# Fitting an antibody to a surface of mixed charge

How does a binder hold a surface where acids and bases lie side by side? Each charged group gives up some water on entering an interface, and a side chain that attracts one neighbor may repel the next. This is the problem posed by our site on the protein with UniProt accession F1RD40, a patch of strands, loops and helical segments. All structures and outcomes here are computed, and none comes from a binding experiment.

Target sequence: FNISVQSGYEAISQELCVVTCLKDLTSVVDIKTSSRPAMIGSLTDGSTETFWESGDEDKNKTKSITISCVKGINASYVSVHVDNSRDIGNKVTSMIFLCGKAVEDLCRIKQIDLDSRHMGWVTSELPGGDHHVIKIELKGPENTLRVRQVKVLGWKEGESIKIAGQISASVAQQKNCEA

Starting antibody Fv: VH: QVQLVQSGAEVKKPGASVKVSCKASGYTFTSYDIHWVRQATGQGLEWMGWMNPYSGDTYYAQKFQGRVTMTRNTSISTAYMELSSLRSEDTAVYYCAREGFDYPEFDYWGQGTTVTVSS VL: QSVLTQPPSVSAAPGQKVTISCSGSSSNIGDQYVHWYQQLPGTAPKLLIYDNYRRPSGIPDRFSGSKSGTSATLGITGLQTGDEADYYCGTWDGSLSAGVVFGGGTKLTVL

Binder residues are marked HC for the heavy chain or LC for the light chain. Numbering runs sequentially along each chain.

## The light chain beside the target's helices

We begin with valine in place of LC Asp31, in CDR-L1, and arginine in place of LC Gly94, in CDR-L3. The aspartate shares a backbone hydrogen bond with target Ala38, and the glycine grazes target Asp56. When the pair is modeled, the complex is greatly destabilized. No reliable binding arrangement emerges, so we cannot trace the cause or blame either mutation alone. The starting design remains the current lead.

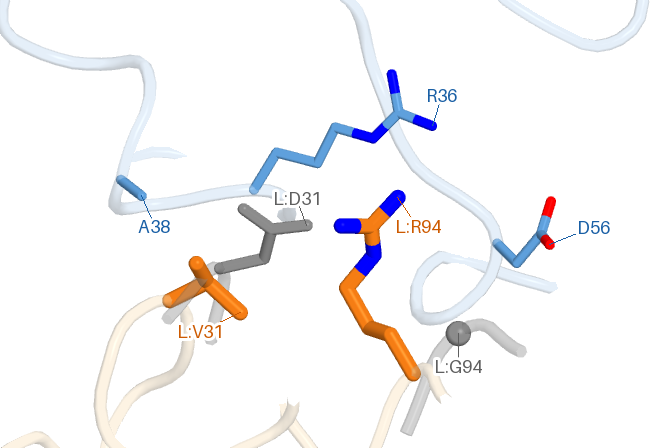
Valine in place of LC Asp31 and arginine in place of LC Gly94, with old side chains gray, new ones orange, and target Arg36, Ala38 and Asp56 blue. Each close-up shows one of several predicted models, with close polar atoms joined by dashes; a bond that most other predictions lack is treated as absent in the text.

Now put tyrosine in place of both LC Gly30 and LC Gly94, which brush target Ala38 and Asp56 respectively. As long as both are included, the binder is expected to track the current lead closely, and they are not kept. LC Tyr30 adds little contact, but LC Tyr94 lies against target Arg36 and Gly55 through Glu57, hydrogen bonding to Glu57 and the Asp56 backbone. Salt bridges appear elsewhere, while hydrogen bonds to target Asn60 and Ala38 vanish. Gains and losses may simply cancel.

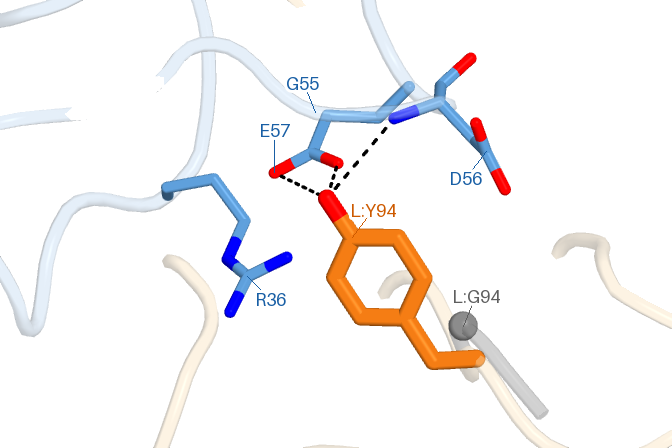
Tyrosine in place of LC Gly94, with target Arg36, Gly55, Asp56 and Glu57.

The next mutant has serine in place of LC Gly94, beside target Asp56, and tyrosine in place of HC Glu105, a CDR-H3 residue without a consistent partner. Swapped into the current lead, these mutations boost predicted binding, and both are carried forward. The serine hydrogen bonds to target Asp56, while the tyrosine only skims target Lys32. Nearby, HC Phe101, Asp102 and Pro104 gain contacts with target Val103, Ser64 and Glu57 respectively. A small hydroxyl suits a neighboring carboxylate, and CDR-H3 may also sit better, but we cannot divide the credit.

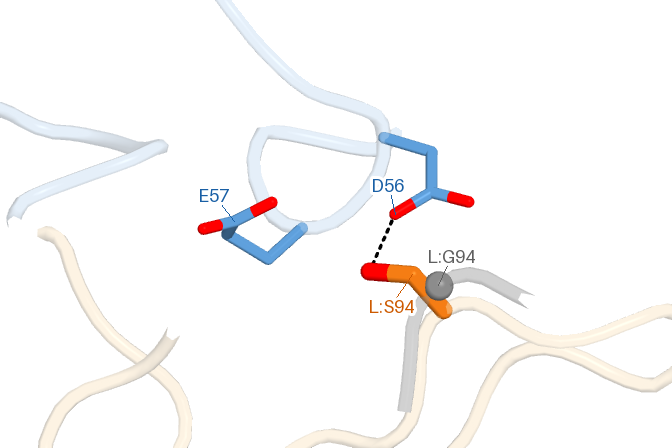
Serine in place of LC Gly94, with target Asp56 and Glu57.

## Heavy-chain acids and the target's lysines

Consider asparagine in place of HC Asp102, together with glutamate back in place of HC Tyr105, at the fringe of target Lys32. The aspartate hydrogen bonds to Ser64 and forms a salt bridge with Lys135, both on target strands. When this mutant is modeled, the complex is severely destabilized, with no trustworthy structure to inspect. An amide can hydrogen bond but cannot form an ion pair, so lost charge is a plausible cause, though the second mutation may contribute.

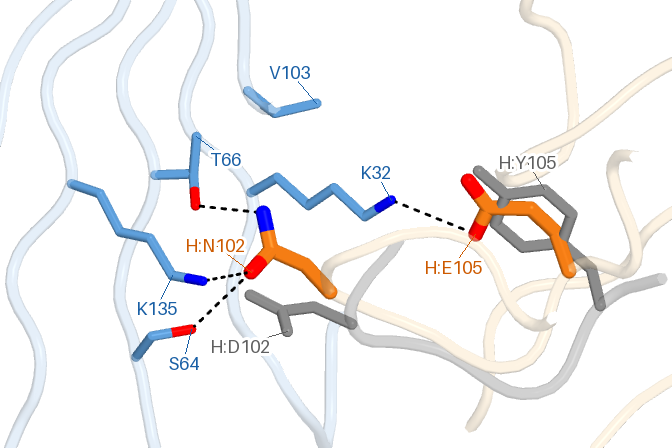
Asparagine in place of HC Asp102 and glutamate in place of HC Tyr105, with target Lys32, Ser64, Thr66, Val103 and Lys135.

In CDR-H1, HC Asp33 pairs with Lys59 on a target loop. Put leucine in its place, again with glutamate in place of HC Tyr105. As long as this pair is included, the binder is predicted to fall far short of the current lead. Its placement on the target is uncertain, but a hydrocarbon would presumably compensate the lysine poorly for lost water.

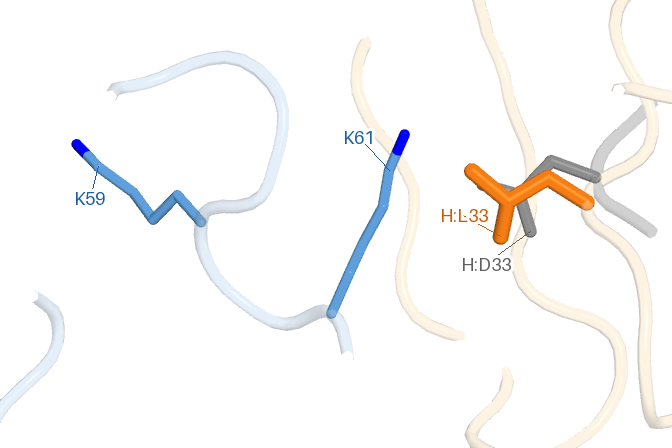
Leucine in place of HC Asp33, with target Lys59 and Lys61.

What about glutamate in place of both HC Asp33, the partner of target Lys59, and HC Tyr105? Swapped into the current lead, these mutations sharply impair predicted binding, and again no dependable arrangement results. The charge at HC position 33 is preserved, so perhaps the extra methylene misplaces it, or perhaps losing the tyrosine does the damage.

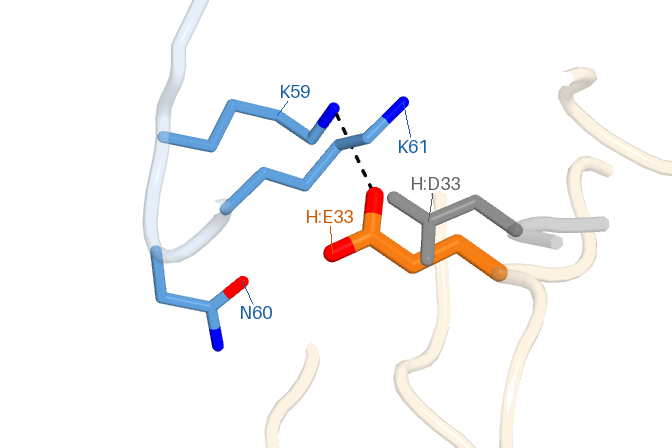
Glutamate in place of HC Asp33, with target Lys59, Asn60 and Lys61.

HC Glu99, in CDR-H3, forms salt bridges with target Lys59 and Lys61. When glutamine in its place is modeled along with glutamate in place of HC Tyr105, the complex is strongly destabilized and its geometry is unresolved. Neutralizing the acid probably weakens its attraction to the lysines. Notice, however, that every mutant in this group restores HC Glu105, so none isolates the role of the other mutated residue. None is retained.

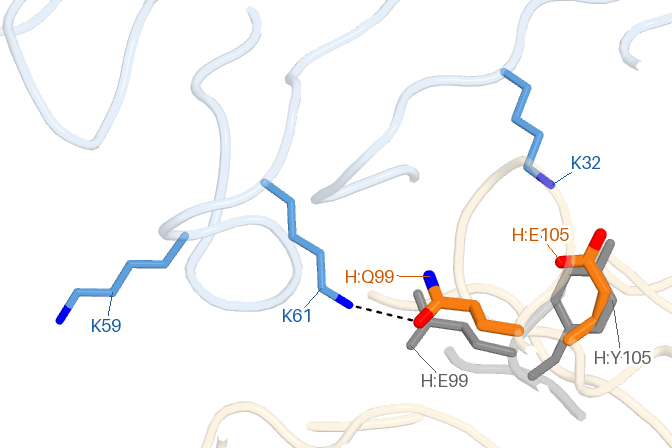
Glutamine in place of HC Glu99 and glutamate in place of HC Tyr105, with target Lys32, Lys59 and Lys61.

## Around the target strand bearing Asp30 and Lys32

Take asparagine in place of HC Tyr103, whose ring rests against target Glu57. With this mutation included, the binder is expected to underperform the current lead. The asparagine makes only glancing contact with target Lys32 and Ser34. Its neighbors also change partners: HC Asp102 trades target Ser64 and Lys135 for Lys32, and HC Phe101 leaves target Val103. New hydrogen bonds elsewhere apparently do not compensate, suggesting that the ring helps position CDR-H3. The tyrosine stays.

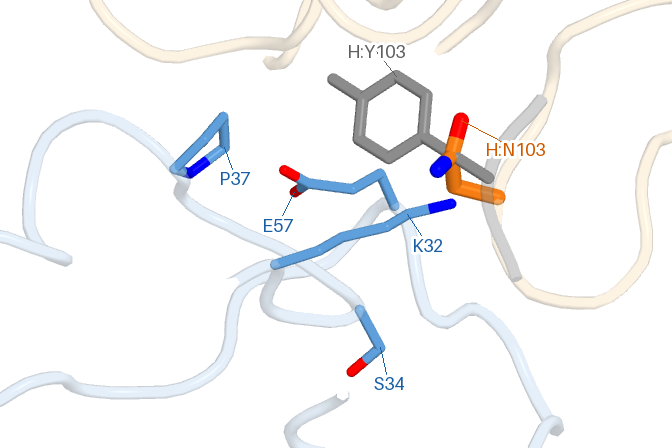
Asparagine in place of HC Tyr103, with target Lys32, Ser34, Pro37 and Glu57.

In CDR-L2, we have lysine in place of LC Arg54, which forms a salt bridge with target Asp30. Swapped into the current lead, it greatly boosts predicted binding and is carried forward. The salt bridge persists, HC Phe101 now reaches target Leu106, and LC Asp31 and LC Tyr33 hydrogen bond to the target backbone at Ala38 and Thr33 respectively. The local contact does not explain so large an effect, although the smaller cation may let nearby loops settle closer.

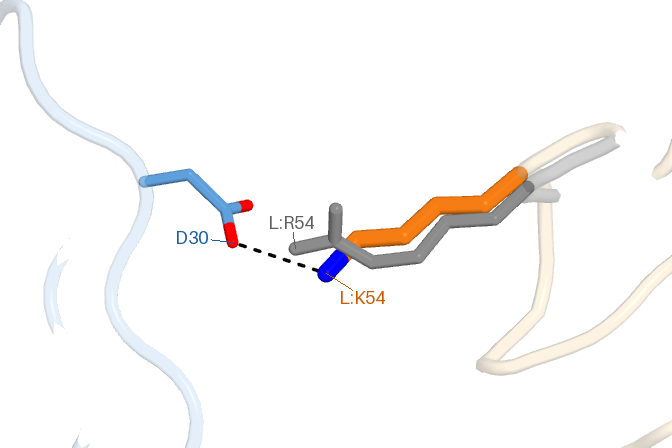
Lysine in place of LC Arg54, with target Asp30.

Return to HC Tyr103, still lying against target Glu57. When lysine is modeled in its place, the complex is heavily destabilized, so the current lead stands. Both the new lysine and LC Lys54 end up near the positive charge of target Lys32. HC Phe101 loses its backbone hydrogen bond to that residue and its packing against target Thr66 and Val103. Both replacements at this position remove the ring, and added repulsion may explain why lysine costs more.

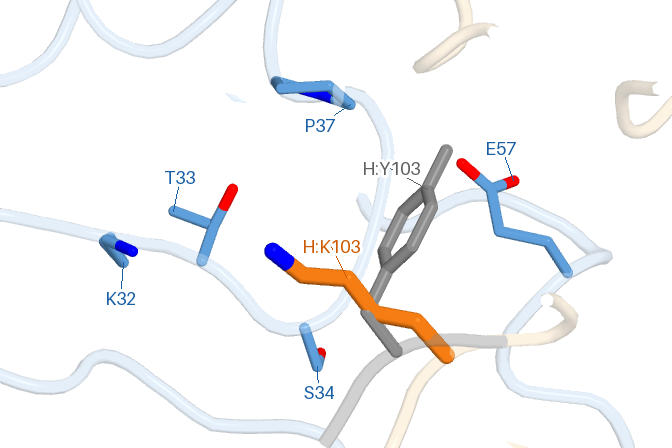
Lysine in place of HC Tyr103, with target Lys32, Thr33, Ser34, Pro37 and Glu57.

## The first CDR of each chain

Next comes aspartate in place of HC Ser31, which has no lasting contact with the target. As long as it is included, the binder is predicted to perform much like the current lead, and the mutation is left behind. The aspartate just reaches target Lys61 without forming a salt bridge. A complementary charge probably offers little when it remains out in the water.

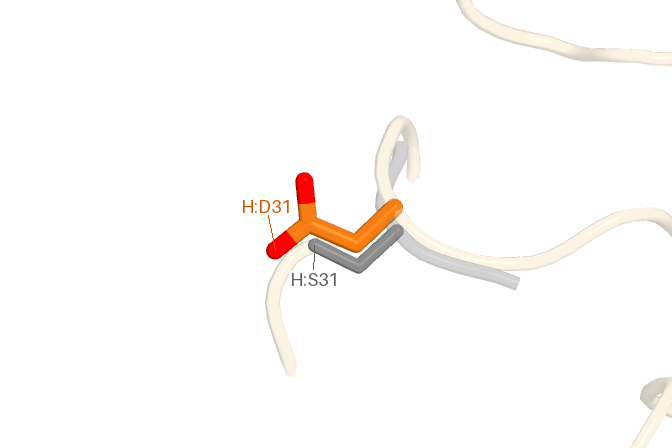
Aspartate in place of HC Ser31, with no target residue near enough to draw.

On the other chain, put lysine in place of LC Gln32, which hydrogen bonds to target Glu57. Swapped in, this mutation strongly boosts predicted binding, and the mutant becomes the current lead. LC Lys32 lies along target Glu57 and forms salt bridges with both it and Asp56. HC Tyr103 gains a hydrogen bond to the same glutamate. Pairing with the adjacent acids appears to outweigh repulsion from nearby target Arg36, which a new salt bridge from LC Asp31 may soften.

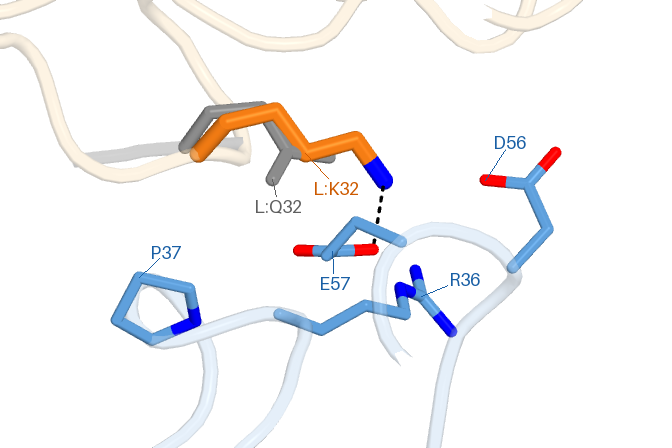
Lysine in place of LC Gln32, with target Arg36, Pro37, Asp56 and Glu57.

## From the target's strands to its acidic helix

Consider tyrosine in place of both HC Asp102, the partner of target Ser64 and Lys135, and LC Asp31, now paired with target Arg36. When both are modeled, the complex is greatly destabilized, and the aspartates stay. There is no credible structure from which to read new contacts. Lost ion pairs or added bulk, at either position, could be responsible.

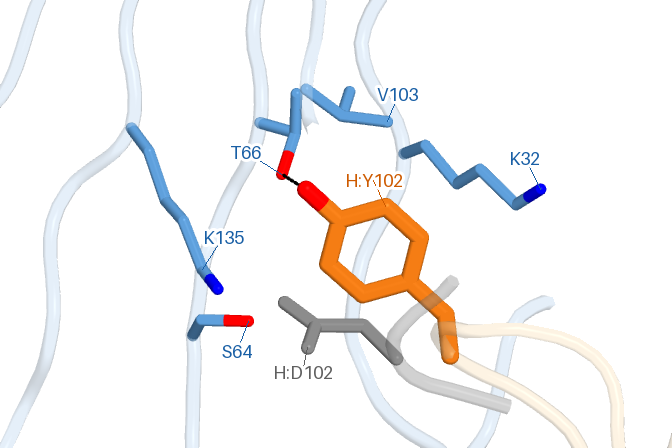
Tyrosine in place of HC Asp102, with target Lys32, Ser64, Thr66, Val103 and Lys135.

In CDR-L3, take tyrosine in place of LC Trp92, which hydrogen bonds to target Asp56 and covers target Asp56, Glu57 and Lys59. With this mutation included, the binder is expected to stay about level with the current lead, which keeps its tryptophan. The tyrosine still rests against both acids but lacks the hydrogen bond and the lysine contact. An aromatic face may therefore be the main requirement here.

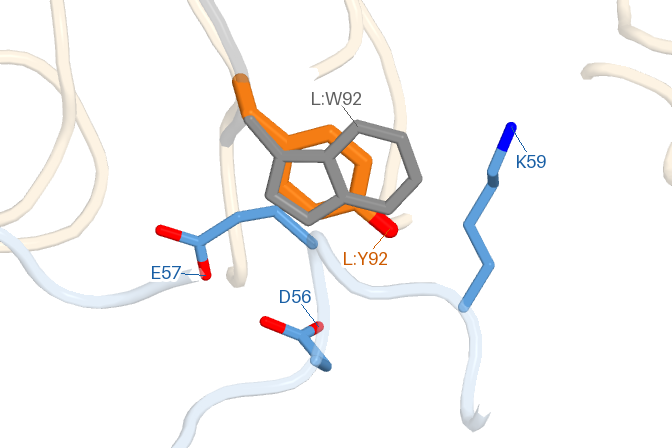
Tyrosine in place of LC Trp92, with target Asp56, Glu57 and Lys59.

## The interface as a whole

The best design in this series carries HC Tyr105, LC Lys32, LC Lys54 and LC Ser94. It is predicted to bind far better than the starting design, and its interface is modeled with confidence.

Its sequence: VH: QVQLVQSGAEVKKPGASVKVSCKASGYTFTSYDIHWVRQATGQGLEWMGWMNPYSGDTYYAQKFQGRVTMTRNTSISTAYMELSSLRSEDTAVYYCAREGFDYPYFDYWGQGTTVTVSS VL: QSVLTQPPSVSAAPGQKVTISCSGSSSNIGDKYVHWYQQLPGTAPKLLIYDNYKRPSGIPDRFSGSKSGTSATLGITGLQTGDEADYYCGTWDSSLSAGVVFGGGTKLTVL

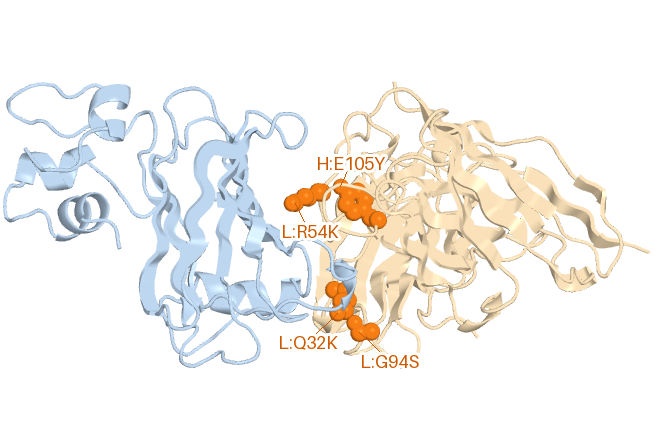
The whole final complex, with the target pale blue, the binder pale orange, and side chains that differ from the start as orange spheres.

What does this target want? The predictions favor charges matched locally. On the binder's acidic side, HC Asp33 and HC Glu99 meet the target loop bearing Lys59 and Lys61, HC Asp102 meets target Lys135, and LC Asp31 and LC Asp51 meet target Arg36 and Lys32. The clearest single gains come from lysines: LC Lys54 opposite target Asp30, and LC Lys32 opposite target Asp56 and Glu57.

Between these ion pairs, the predictions favor aromatic rings. HC Phe101 covers target Thr66, Val103 and Leu106, HC Tyr103 lies against target Glu57, and either tryptophan or tyrosine serves at LC position 92. LC Ser94 and HC Tyr105 are supported as a pair.

The predictions argue against trading the HC Tyr103 ring for a small polar group or, especially, for a cation beside target Lys32. They also discourage altering HC Asp33, HC Glu99, HC Asp102 or LC Asp31, although that warning rests entirely on double mutants.